Side-chain edits in a minibinder against an N-acetyltransferase

The target is an N-acetyltransferase from the Terrabacteria group, or possibly one domain of it.

Target sequence: MEYTYLDHELYIMKEEHHYLLHVTFPLYDTGVVNINHTFVDPSLRGQGVASKMMHETMKFLQSKDLKVVATCPYAVVWLKKHKEYQSMIRQDLMDHLGTECVI

Starting binder sequence: GGEEEEEERRLIREFLRLMARELRRYLRRGRISREIYEERVDEGWDFFEESEEEVDDVLERILNIFQEAVQ

Predicted starting complex, target first:
Amino acid sequence: MEYTYLDHELYIMKEEHHYLLHVTFPLYDTGVVNINHTFVDPSLRGQGVASKMMHETMKFLQSKDLKVVATCPYAVVWLKKHKEYQSMIRQDLMDHLGTECVI
Amino acid sequence: GGEEEEEERRLIREFLRLMARELRRYLRRGRISREIYEERVDEGWDFFEESEEEVDDVLERILNIFQEAVQ
């Protein structure tokens, strides 16, 4: 399966309007995006695809020299676990954000 | 290690609390029933308490449990 990479989202689509995987990261500030939505279709459960999706997302953002904040609970906790991306996180900006995302 | 495993379990508990907070917003807006809210929150906690899977797999399963509640 191949990811589609756009300026503010990354996804794999099963068919029109049906995501298998979806991450959105709209611009938050100059050079900073907010990961505010993560989705994994239940048909893919148990294969570690959510974590692979997050790794792919972070590598894509890294290739663009972007920093991140996160308001999606999955991304917040995943980034706390995966400290290899800690240098990309604008923790100073996140300290003033709550969680608020589309489930 | 023991310290890493405790940190991972703390992260999972944090995730469960955050997801329940997000799902409660759906309940307050009338998007799901109280019964569905309680069932999915309980299912997430029960899965965590019963699971011996790696943290990333546990997070993924919990994510799926909550996302299915709002379809």

Every structure and every verdict on binding here comes from computation, not from experiment.

Trial 1 makes the edit L59M in the binder's third helix, where leucine rests against the target's Y74 and V77. The design ranks about level with the starting sequence, which remains the reference. Methionine keeps both contacts and also reaches target W78, so a longer, flexible nonpolar chain appears to fit without adding much.

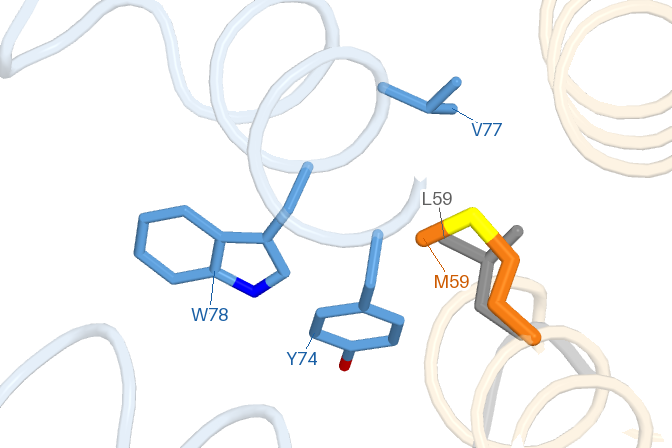
L59M beside target Y74, V77 and W78, with the old side chain in gray, the new one in orange and target residues in blue. In every panel, a dashed line is a polar contact in that particular model; the text goes by what most predictions agree on, which may be fewer bonds.

Trial 2, L18F, replaces a first-helix leucine that lies against target P73. The modelled interface deteriorates sharply. Phenylalanine touches V76 as well as P73, but binder E22 loses its contact with P73 and its hydrogen bond to target T99. The bulky ring probably displaces its neighbour a helical turn away.

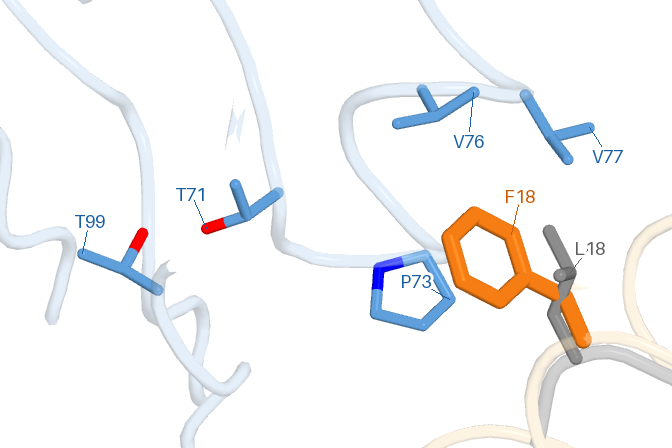
L18F with target P73, V76 and T99.

In trial 3, L11F alters a first-helix leucine nestled among target V77, K80 and K81. This design comes out far behind in the prediction. The ring meets the same residues, yet hydrogen bonds disappear between binder E22 and target T99 and between binder D56 and target S51. The extra bulk may shift how the whole binder sits.

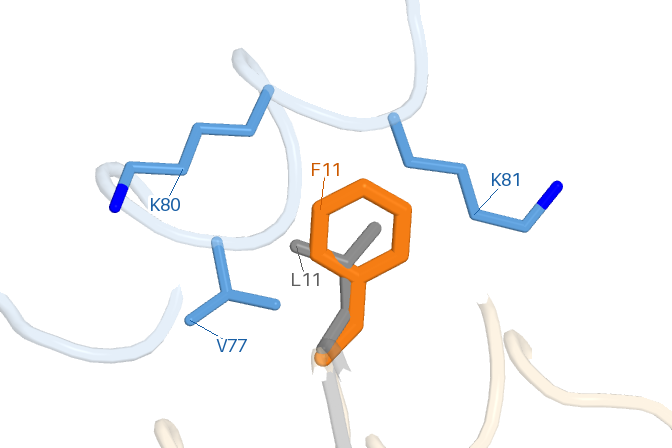
L11F with target V77, K80 and K81.

Trial 4 returns to the leucine against target Y74 and V77 with L59V. It ranks far lower than the reference. Valine reaches only Y74, and binder L11 also loses V77, among other shifts. Since methionine is tolerated here, the likely problem is valine's shorter reach or its branching close to the backbone.

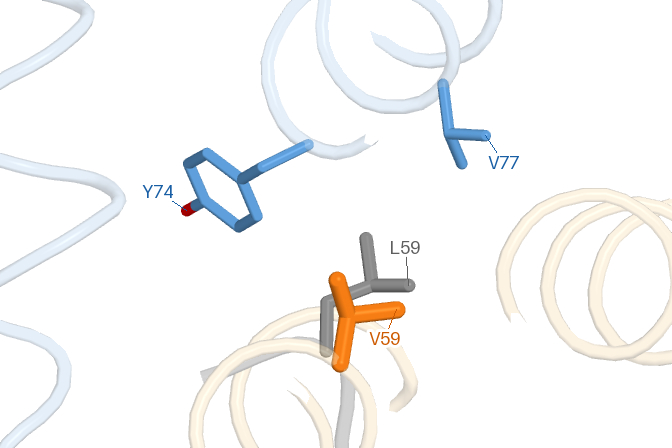
L59V with target Y74 and V77.

Trial 5 is Q67V, in the third helix. The glutamine hydrogen-bonds to the target backbone at strand residues T38 and V40, and touches F39 and I103. The variant is inferior by the score. Valine retains only I103, binder L23 loses that same partner, and binder E60 loses its bonds to target V49 and A50. A side chain unable to hydrogen-bond probably suits this stretch of backbone poorly.

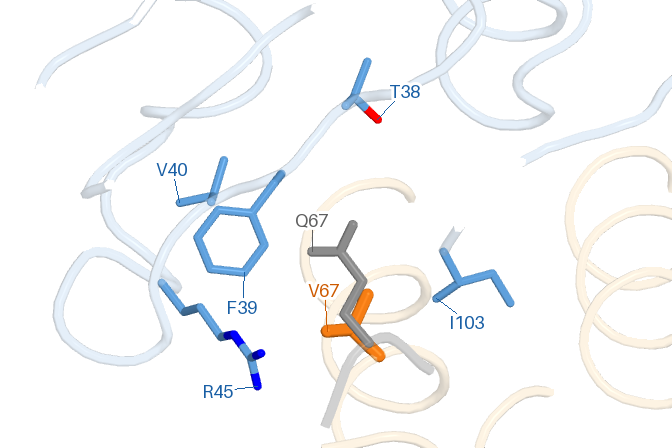
Q67V with target T38, F39, V40 and I103.

Trial 6, L63I, swaps a third-helix leucine on target Y74 for its isomer. The prediction puts it far behind. Isoleucine still touches Y74 and new hydrogen bonds form elsewhere to target R45, but binder L11 parts from target V77 and binder Q67 from target F39. With size and polarity unchanged, side-chain shape is the likely cause.

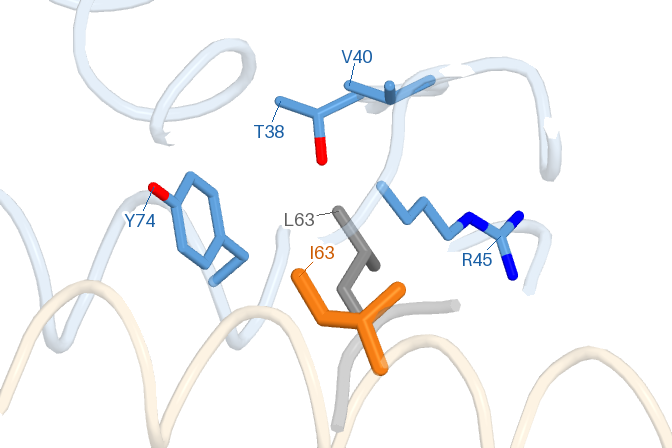
L63I with target V40, R45 and Y74.

Trial 7 reverses a first-helix charge with E14K. The glutamate lies against target V77 and K80, forming a salt bridge with the latter. The ranking hardly moves, and the edit is not kept. Lysine gives up those contacts and places a positive charge near K80, which suggests that this salt bridge contributes little.

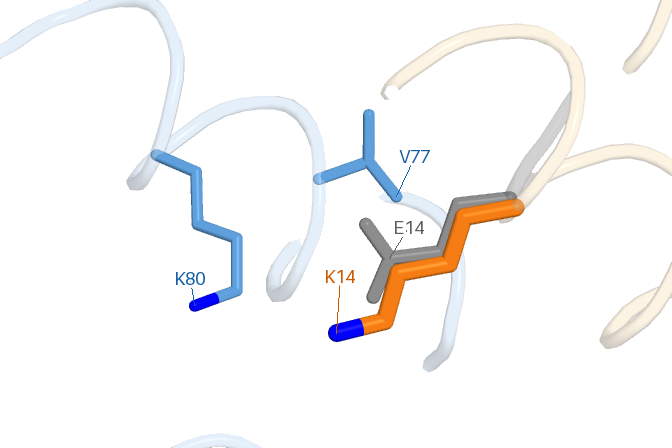
E14K with target V77 and K80.

In trial 8, E8D shortens a first-helix acid that leans on target K81. The design is superior by the score and becomes the reference. Aspartate forms a salt bridge with K81, and binder E4 gains one to the same lysine. The shorter chain plausibly positions its charge so that both acids can share that partner.

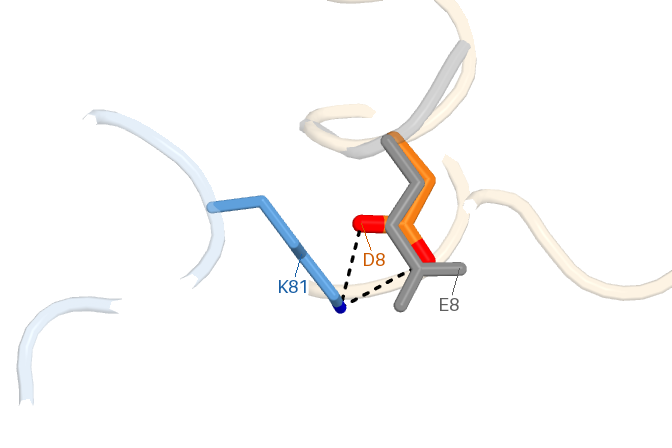
E8D with target K81.

Trial 9 adds E22Q to the design carrying D8. Here the first-helix glutamate touches target P73, C101 and I103 and hydrogen-bonds to the C101 backbone. The result is roughly a tie, so E22 stays. Glutamine bonds to the backbone of both T99 and C101 while touching P73, E100 and I103. Hydrogen bonding seems to matter more than charge beside this loop.

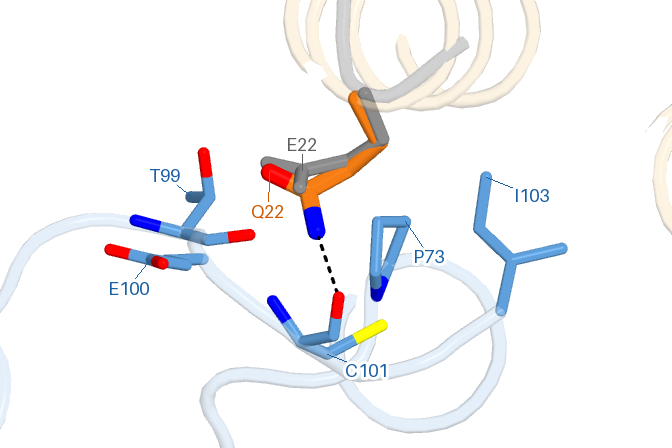
E22Q with target P73, T99, E100, C101 and I103.

Trial 10, D56E, lengthens a third-helix aspartate that rests on target S51 and hydrogen-bonds to S51 and H82. The prediction is essentially unchanged, and the reference stands. Glutamate preserves both bonds, which may explain the tolerance, although the packing on S51 goes, as does binder Q67's bond to target V40.

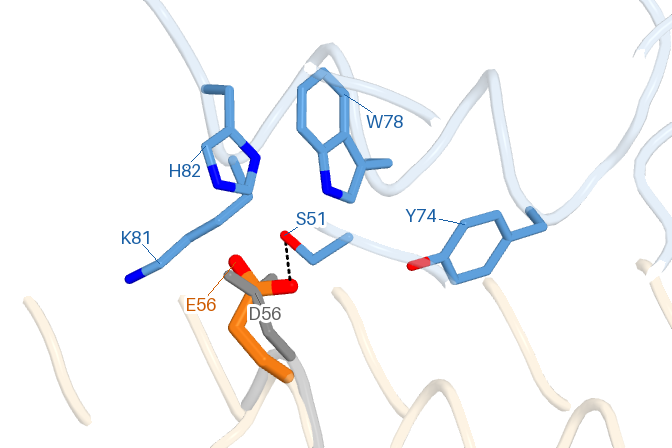
D56E with target S51 and H82.

Trial 11 introduces E68W near the end of the third helix, where glutamate touches target P42. Neither design clearly outranks the other, so E68 remains. Tryptophan finds no lasting contact with the target, and the original contact with P42 is apparently dispensable.

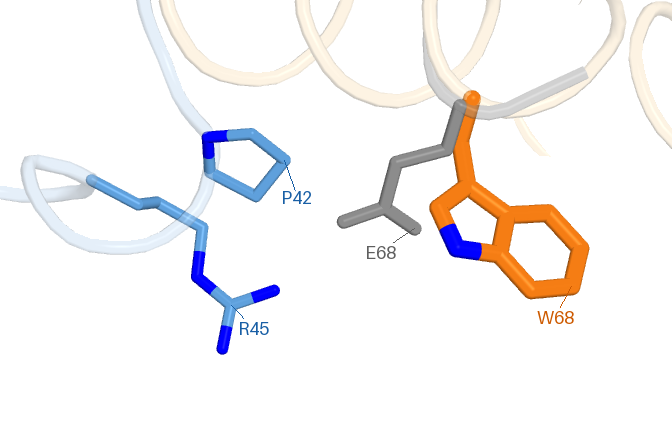
E68W with target P42 and R45.

In trial 12, L63E puts an acid in place of the leucine on target Y74. The variant is far inferior by the score. Glutamate still meets Y74, but binder E60 loses its packing on target G48 and its bond to V49, and binder E14 leaves target V77. Partly burying a charge against the ring is probably costly. Together with L63I, this suggests a site sensitive to both polarity and shape.

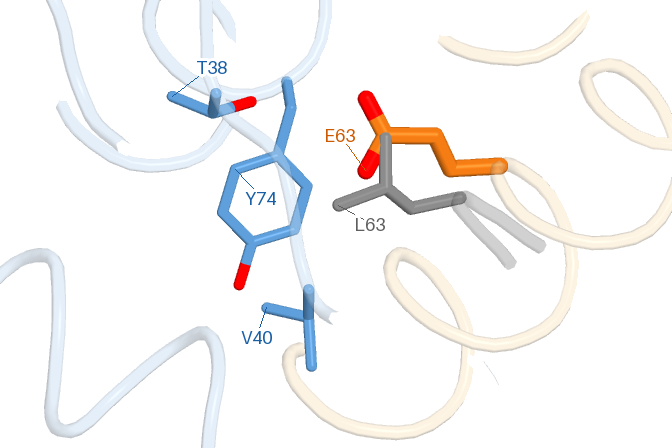
L63E with target T38, V40 and Y74.

Trial 13, L23I, changes a first-helix leucine in contact with target I103. It ranks about the same and is set aside. Isoleucine only grazes I103, so this contact appears minor, perhaps because other binder residues also cover I103.

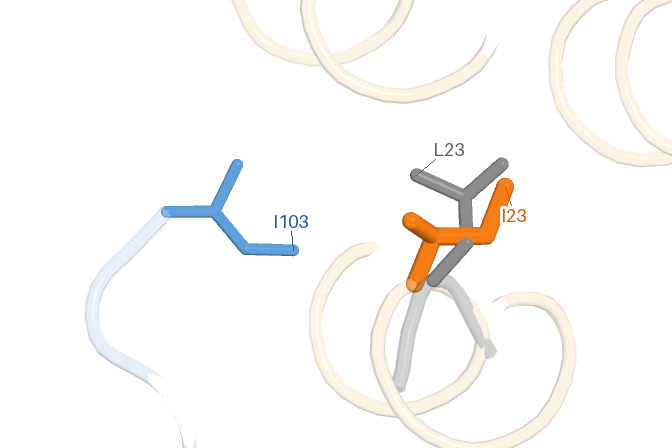
L23I with target I103.

Trial 14 makes the edit R25E at a first-helix arginine that hydrogen-bonds to target T99 in the reference. The modelled interface holds about steady, and R25 is retained. Glutamate has no stable partner, and binder E60 loses its bond to target G46. Neither lost bond seems essential.

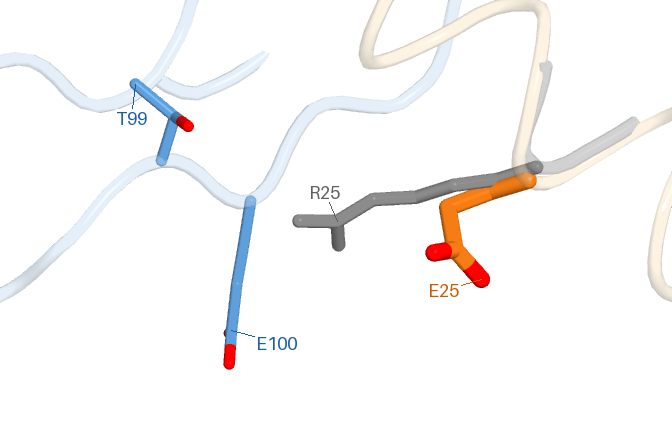
R25E with target T99 and E100.

Trial 15, N64I, replaces a third-helix asparagine that only brushes target V40 and R45. The design comes out ahead in the prediction and becomes the reference, now carrying D8 and I64. Isoleucine settles against V40, P42 and R45. The added nonpolar packing probably outweighs what binder Q67 gives up, namely its bond to target T38 and its contact with I103.

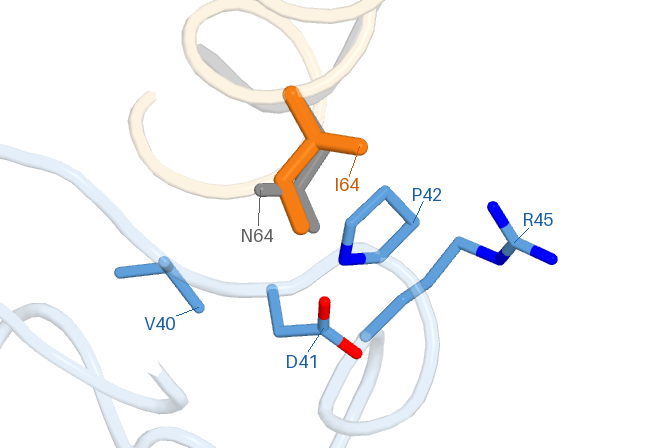
N64I with target V40, P42 and R45.

In trial 16, F66Q removes a third-helix ring that scarcely reaches target I103. The score shows no real difference, and the reference is unchanged. Glutamine makes fuller contact with I103, while binder M19, L23 and E60 lose packing against target P73, I103 and G48, respectively. The gain and losses may cancel.

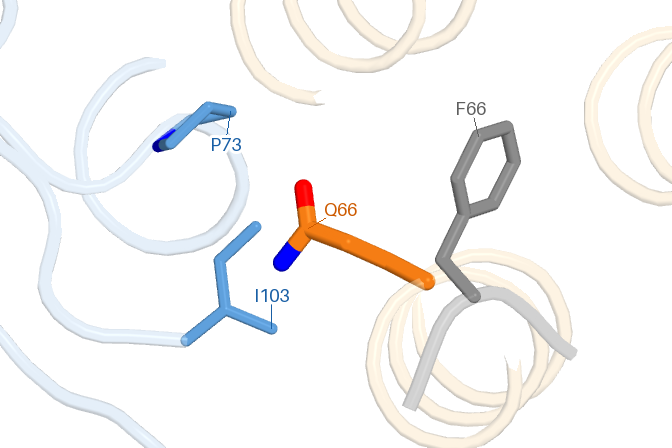
F66Q with target P73 and I103.

Trial 17 is E22N. The glutamate now touches target P73, T99, C101 and I103, with hydrogen bonds to T99 and the C101 backbone. The variant ranks on a par with the reference and is not adopted. Asparagine bonds to the backbone of T99 and C101 and touches I103, while binder R25 gains a salt bridge with target E100. As with glutamine, a neutral polar group appears sufficient.

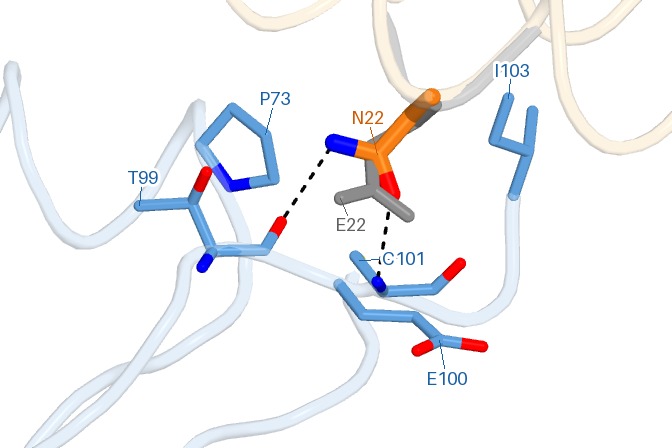
E22N with target T99, E100, C101 and I103.

The best design overall combines E8D and N64I. It ranks far higher than the start, and its interface is predicted with confidence.

Final binder sequence: GGEEEEEDRRLIREFLRLMARELRRYLRRGRISREIYEERVDEGWDFFEESEEEVDDVLERILIIFQEAVQ

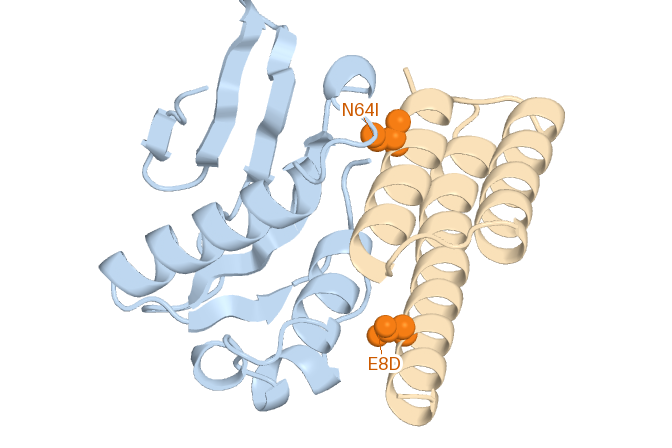
The final complex, with the target in pale blue, the binder in pale orange and the E8D and N64I side chains as orange spheres.

Against this target, the predictions favor a nonpolar core over P73, Y74 and V77, supplied by binder L11, F15, L18, M19, L59 and L63. Leucine is preferred to the alternatives tried at 11, 18 and 63, while 59 accepts leucine or methionine. Isoleucine at 64 extends the packing to target V40, P42 and R45.

Around that core, they favor aspartate at 8 facing target K81, and a hydrogen-bonding side chain such as glutamine at 67 beside the target's strand. Position 22 accepts glutamate or either amide, and 56 accepts either acid. Binder E60 bonds to the target backbone between G46 and A50, although it, like F15 and M19, is never edited. Positions 14, 23, 25, 66 and 68 tolerate the edits tried. The changes to avoid are phenylalanine at 11 or 18, valine at 59 or 67, and isoleucine or glutamate at 63.